User: The target is the cystatin domain-containing protein from Lupinus luteus.

Target sequence: MAASFSVFVPIDHTDPSVREFATFAVAKHNRDSRQNLKFESVVKAEMKEADFPIYRIGLTAKNGDAVNNYETTNLETL

Starting nanobody, numbered sequentially along the chain: QVQLQESGGGLVQAGGSLRLSCAASGGTSSLLGMGWFRQAPGKEREFVAASFIITGRTYYADSVRGRFTISRDNAKNTVYLEMNSLKPEDTAVYYCAAYVVTLTTTPGPELEVFWGQGTQVTVSS

A model of the two together, with the target as the first chain:
Amino acid sequence: MAASFSVFVPIDHTDPSVREFATFAVAKHNRDSRQNLKFESVVKAEMKEADFPIYRIGLTAKNGDAVNNYETTNLETL
Amino acid sequence: QVQLQESGGGLVQAGGSLRLSCAASGGTSSLLGMGWFRQAPGKEREFVAASFIITGRTYYADSVRGRFTISRDNAKNTVYLEMNSLKPEDTAVYYCAAYVVTLTTTPGPELEVFWGQGTQVTVSS
Repeated sequence: MAASFSVFVPIDHTDPSVREFATFAVAKHNRDSRQNLKFESVVKAEMKEADFPIYRIGLTAKNGDAVNNYETTNLETL
Repeated sequence: QVQLQESGGGLVQAGGSLRLSCAASGGTSSLLGMGWFRQAPGKEREFVAASFIITGRTYYADSVRGRFTISRDNAKNTVYLEMNSLKPEDTAVYYCAAYVVTLTTTPGPELEVFWGQGTQVTVSS
């Protein structure tokens, strides 16, 4: 079976919908792991067309004084 | 871990209607959305419809647009597929799918999807 040529392409990471997806992912993480990460910023966003848009978002969040990089994949459209 | 239970499949004559249901349990706090795929004998599994929680947006395959309607009951973590104007070509096993979000510090799977066991829909001429 031939491999899919669907690839992620960059999109405007300052789009408010992208930030909404990022904050949802941080909130879910905090709930599941009983942590209190503080969402800081979106640093990249990519989108892939499939049966529906798939987003890949790079973000930063604070854990106490430490700022760490995280990645999440989201199925929501803009 | 999310578990899915489909119901509502059956035999129906062309032009008829059916309503499928899929209830999600376990690990539901991570749900992004739910949807339906189908697989006819000798064919690959294909997308039918999806409904996403945050935006409330819905998506349909072109072959079902205008005939099928997906809806959600967020309180019950249940997705429904109302299938109208059914055609013999709609005959397939219909699978519920649940999409979940993850947050990682390393590249992870592109997408996490959980599948139900499937429910048969047969549309006779």

All structures and outcomes here are computed rather than measured, so real binding may differ.

I'm worried E to D at position 110 of the binder might wreck binding. Should I be?

Advisor: No, predicted binding is about the same. The shorter acid in CDR3 keeps the salt bridge to target K48, the packing against target F8 and the backbone hydrogen bond to target T73. The starting design remains the running best.

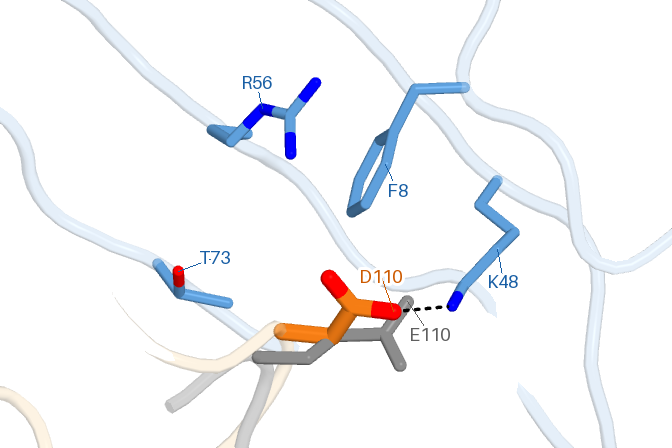
E to D at position 110, with the old side chain gray, the new one orange and target F8, K48, R56 and T73 blue. These views use one predicted model apiece and draw its polar contacts as dashes; the text counts only contacts that most of the models share.

User: Would you expect L to I at position 32, R to L at 57, Y to I at 59 and V to L at 101 to help the binder engage?

Advisor: No, together they should hinder it badly. Originally, binder L32 and V101 lie against target F24, while binder R57 and Y59 hydrogen-bond to target T77. The replacements at 57 and 59 lack polar groups, but the variant cannot be placed reliably, so the cause is unclear.

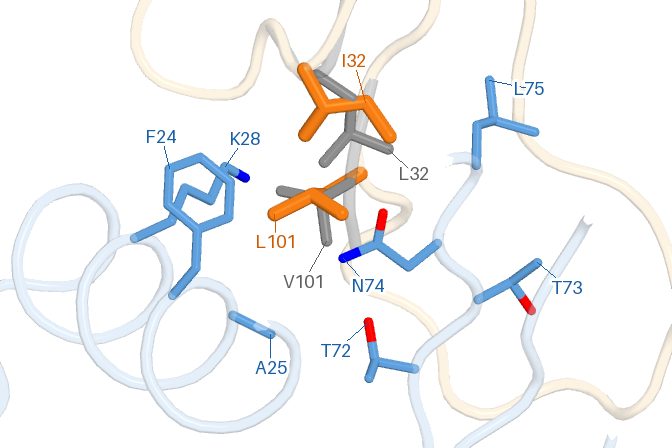
V to L at position 101 and L to I at 32, overlaid on the earlier pose near target F24, K28 and N74.

User: Might Y to R at position 99 make it bind more poorly?

Advisor: Yes, poorer binding is expected. Binder Y99 in CDR3 rests against target F52 and L75. The arginine design has no dependable pose, though a charge plausibly suits that greasy patch less well than a ring.

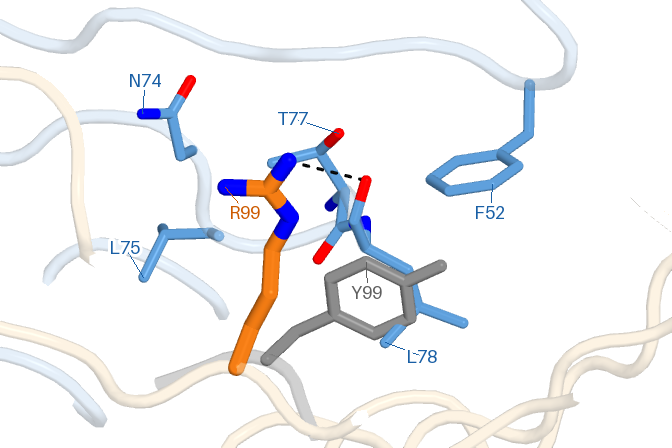
Y to R at position 99, near target F52 and L75.

User: Should I worry about combining A to N at position 50, R to F at 57, L to M at 103 and T to D at 104?

Advisor: Yes, binding is predicted to worsen sharply. Binder A50 normally touches target F52, and binder L103 nestles among target V26, H29, L59 and Y70. Either hydrophobic contact may be disturbed, but the new arrangement is uncertain and no single mutation can be blamed.

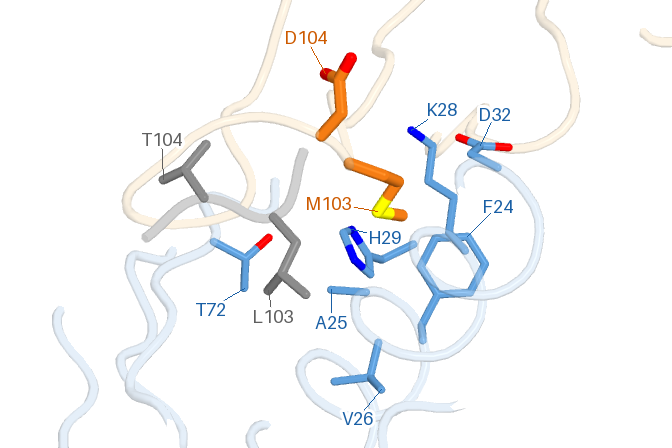
L to M at position 103 and T to D at 104, overlaid on the earlier pose near target V26, H29 and T72.

User: Would S to L at position 29, R to Q at 57, Y to R at 59 and E to V at 110 help?

Advisor: No, engagement should suffer greatly. The original side chains hydrogen-bond to target D32 and T77, cover target F52 and P53, and pair with target K48. Giving up so much at once may explain why no convincing pose emerges.

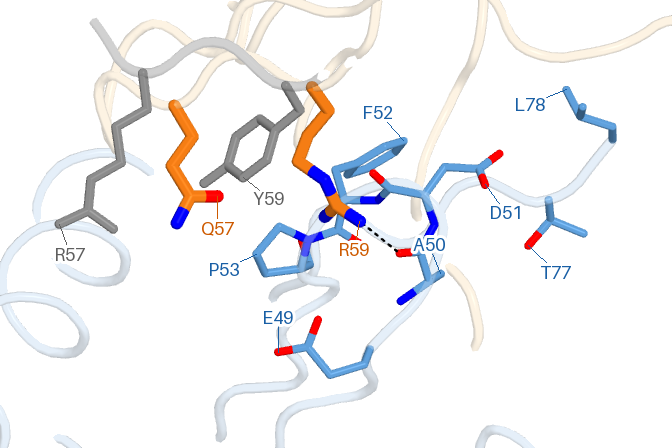
Y to R at position 59 and R to Q at 57, near target F52, P53 and T77.

User: Might F to S at binder position 52 weaken binding?

Advisor: No, it should bind better, and this becomes the running best. The CDR2 phenylalanine lies against target F52, L75 and E76, whereas serine only grazes the last two. Binder R57 gains a salt bridge to target E76 and binder L111 reaches target F52, although CDR1 loses contacts with target R31 and F24. Removing the ring may let its neighbours settle closer.

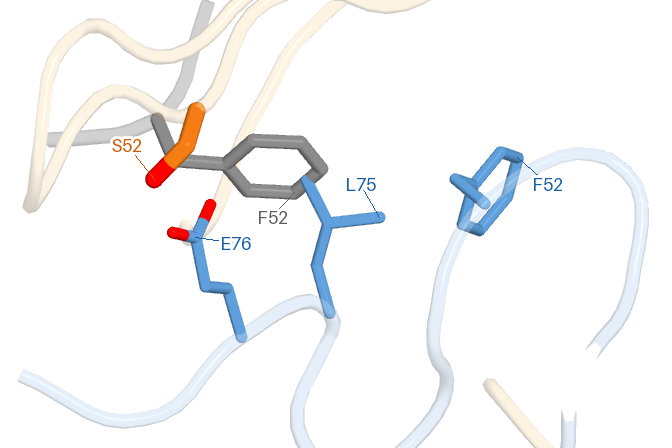
F to S at binder position 52, beside target F52, L75 and E76.

User: I'm worried about S to E at position 30, V to Y at 101, L to K at 103 and T to Y at 104. Should I be?

Advisor: Yes, much weaker binding is predicted. Binder V101 and L103 fit against the target helix around A25 and V26. A bulky ring and a buried charge could spoil that fit, but there is no trustworthy pose to confirm it.

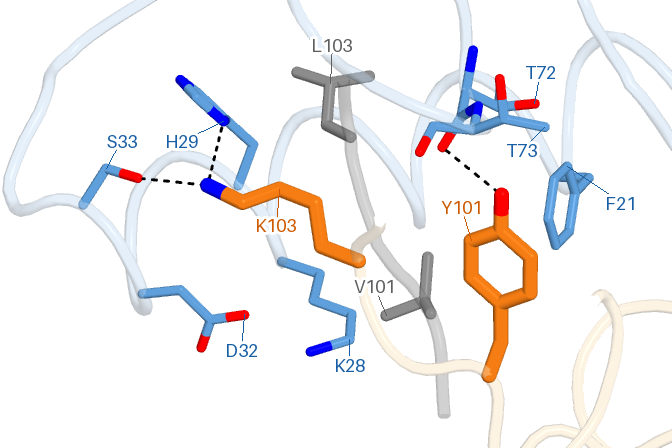
V to Y at position 101 and L to K at 103, near target F21, K28 and H29.

User: Would you expect P to A at position 109 to help?

Advisor: Yes, it should help greatly, and it joins S52 in the running best. Proline only brushes target T73, while alanine makes backbone hydrogen bonds to target R56 and E71. Binder T104 and G108 also gain contacts with target E71, though binder S30 and R57 lose some packing. Proline has no backbone NH and restricts the chain, so replacing it probably frees CDR3 to bond with the target strand.

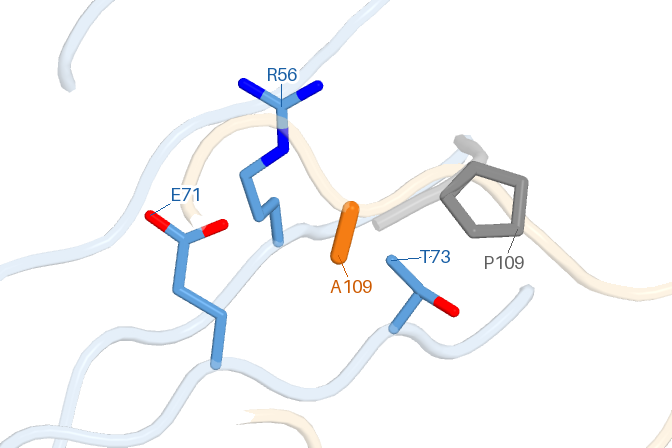
P to A at position 109, with the old binder overlaid on the new pose near target R56, E71 and T73.

User: Might the design with T to S at position 106 bind more poorly?

Advisor: No, binding should be similar. Either residue merely skims target E71, so the methyl group seems to contribute little. The running best keeps threonine.

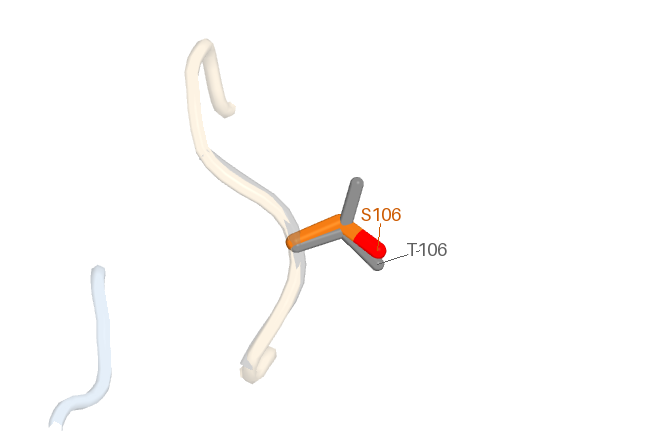
T to S at position 106, with no target residue close enough to draw.

User: Could T to S at position 55 wreck binding?

Advisor: No, it seems to leave predicted binding alone. Serine gives up some packing against target E76 but keeps the hydrogen bond, suggesting that the methyl group is dispensable. The running best is unchanged.

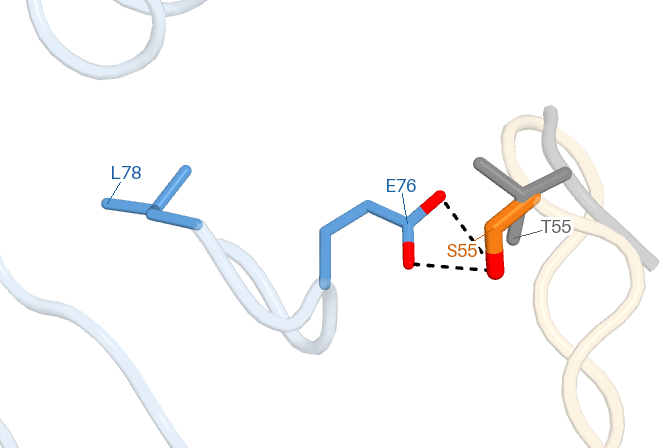
T to S at position 55, near target E76 and L78.

User: Would R to K at position 57 improve engagement?

Advisor: No, modelled engagement seems unaffected. Arginine forms a salt bridge with target E76, which the shorter lysine hardly reaches despite its matching charge. Arginine stays.

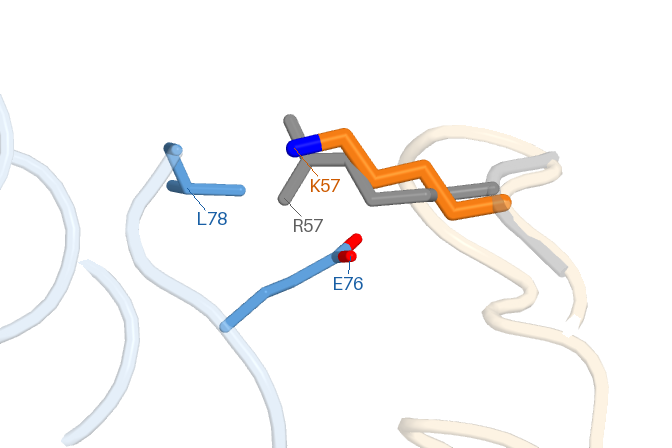
R to K at position 57, near target E76 and L78.

User: Might R to L at position 57 give poorer binding?

Advisor: No, it should again be similar, and arginine stays. Leucine drops the charge and makes only glancing contact with target E76. Both replacements suggest that this salt bridge adds little, perhaps because water competes for the charges.

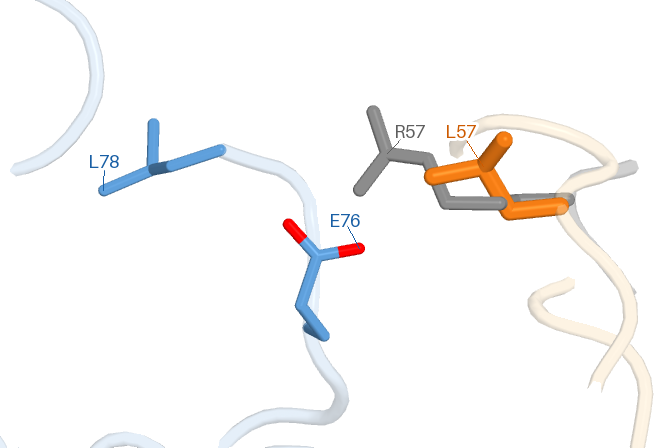
R to L at position 57, near target E76 and L78.

User: I'm worried L to R at position 111 might wreck binding. Should I be?

Advisor: Yes, binding is predicted to worsen greatly. Binder L111 sits against target F52, I54 and T73. Arginine keeps the last two but loses the phenylalanine, and neighbouring binder E110 loses its salt bridge to target K48. A positive charge on this largely hydrophobic patch probably unsettles the loop.

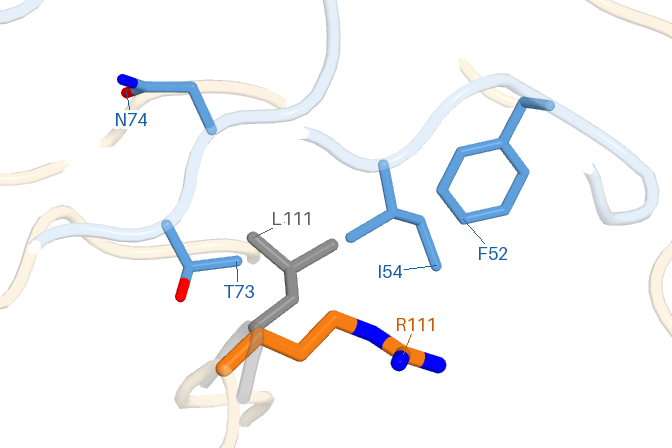
L to R at position 111, near target F52, I54 and T73.

User: Would you expect V to Q at position 101 to help?

Advisor: No, it should hinder engagement. Both residues touch target A25 and K28, but binder L111 loses contact with target T73. The longer, polar glutamine may fit the helix less neatly than compact valine and shift CDR3.

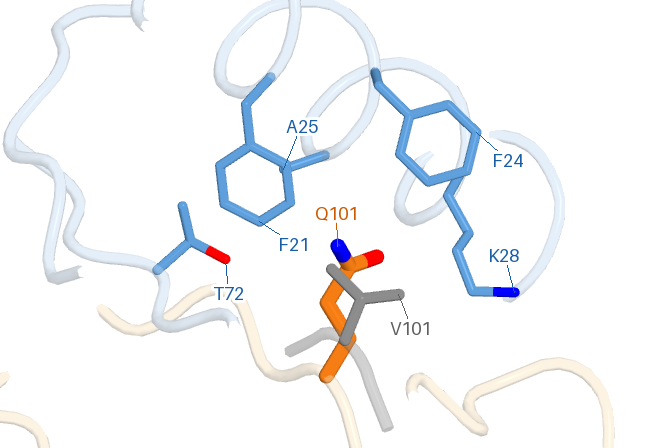
V to Q at position 101, near target F24, A25 and K28.

User: Might L to M at position 103, G to A at 108, L to I at 111 and E to D at 112 weaken binding?

Advisor: Yes, far poorer binding is expected. Methionine adds contacts with target A25 and T72, while isoleucine trades target F52 for L75. Binder A108 keeps the backbone bond to target E71, and binder D112 has no stable partner. Hydrogen bonds from binder S52 to target E76 and binder A109 to target R56 disappear. These conservative mutations seem to distort the fit, though their separate effects are unknown.

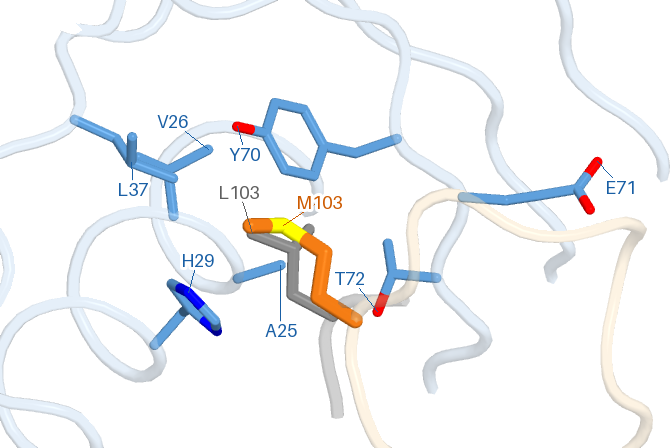
L to M at position 103, among target A25, V26, H29, Y70 and T72.

User: Is L to M at position 32 cause for worry?

Advisor: Yes, binding is predicted to worsen. This CDR1 leucine leans on F21 in the target helix, whereas methionine moves to target T73 and N74. Exchanging an aromatic partner for polar ones may be the cost.

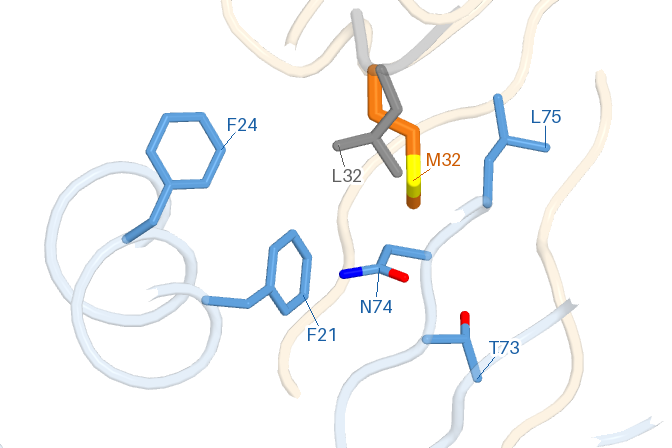
L to M at position 32, near target F21, T73 and N74.

User: Would S to D at position 29, S to L at 52, I to R at 54 and T to S at 55 help the binder engage?

Advisor: Yes, they should help, and all four enter the running best. Binder D29 swaps hydrogen bonds to target K28 for a salt bridge with target R31. Binder L52 gives up a hydrogen bond to target E76 but packs against it and target L75, while binder R54 and S55 add backbone hydrogen bonds to that glutamate. Charge pairing and a snugger CDR2 may both contribute, but no mutation can be credited alone.

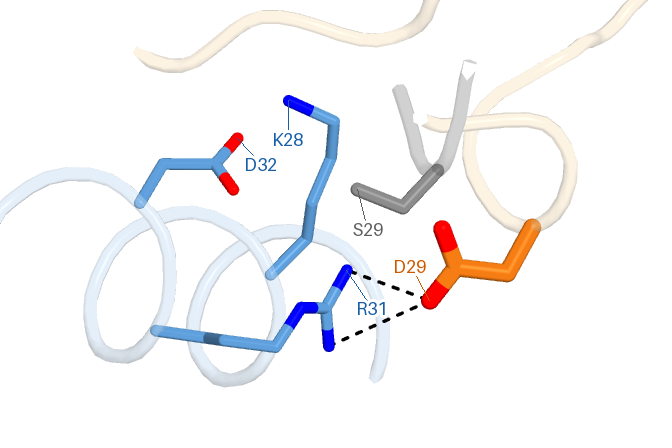
S to D at position 29, near target K28, R31 and D32.

User: Might L to F at position 32, R to N at 54, E to L at 110 and L to F at 111 give poorer binding?

Advisor: Yes, much poorer binding is expected. The design removes the acid that pairs with target K48, alters a contact with target E76 and puts rings where two leucines meet hydrophobic patches. Crowding is plausible, but the pose is too uncertain to tell.

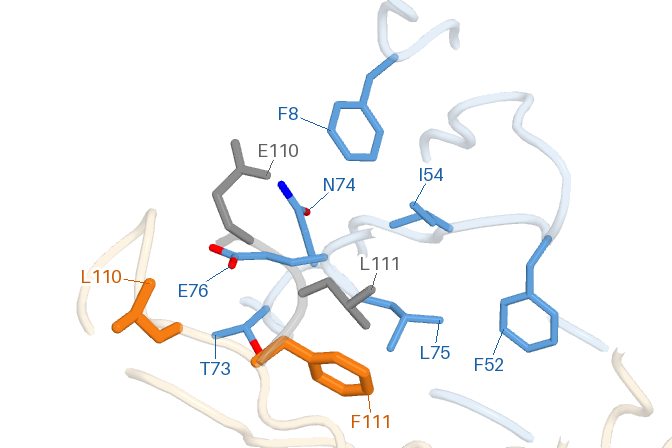
L to F at position 111 and E to L at 110, near target F8, F52, I54 and L75.

User: Should I worry about L to Y at position 32?

Advisor: Yes, predicted binding falls steeply. Leucine touches target F21 and L75, while tyrosine lies against target F24, T73, N74 and L75. Binder V101 also loses target F21. As with methionine, leaving that ring seems to cost more than the new contacts repay.

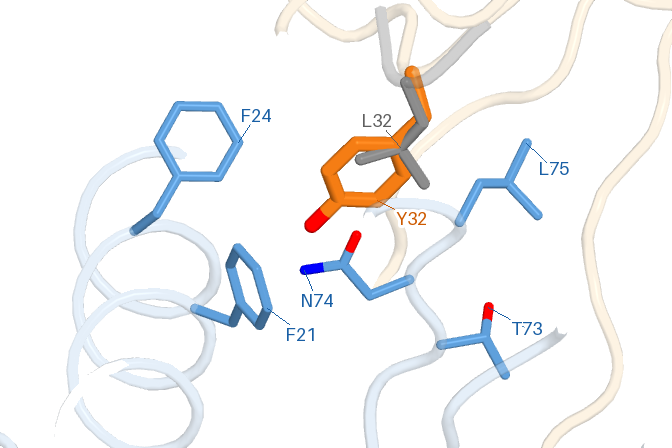
L to Y at position 32, near target F21, F24 and L75.

User: Which design comes out best overall?

Advisor: The one carrying D29, L52, R54, S55 and A109. It is predicted to bind far better than the start, with a confidently modelled interface.

Final sequence: QVQLQESGGGLVQAGGSLRLSCAASGGTDSLLGMGWFRQAPGKEREFVAASLIRSGRTYYADSVRGRFTISRDNAKNTVYLEMNSLKPEDTAVYYCAAYVVTLTTTPGAELEVFWGQGTQVTVSS

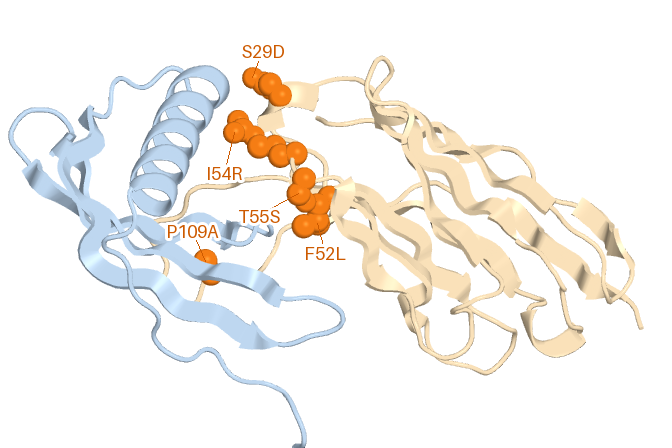
The final complex, with the target pale blue, the binder pale orange and side chains that differ from the start as orange spheres.

User: What does this target want from a binder?

Advisor: The predictions favor compact hydrophobic side chains against the target helix: binder L32 on target F21, binder V101 by target A25, and binder L103 between target V26 and Y70, though position 103 is never changed alone. The patch around target F52 and L75 suits an aromatic at binder 99 and leucine at 111. Alanine at binder 109 gives the clearest single gain, apparently by letting the CDR3 backbone bond to target R56 and E71.

Around that core, they favor an acid at binder 110 facing target K48 and, as a group, an acid at 29 facing target R31, leucine at 52, and hydrogen bonds from 54 and 55 to target E76. Binder positions 57 and 106 tolerate the single mutations tried. The predictions argue against proline at binder 109, phenylalanine at 52, arginine at 99 or 111, glutamine at 101, and methionine or tyrosine at 32.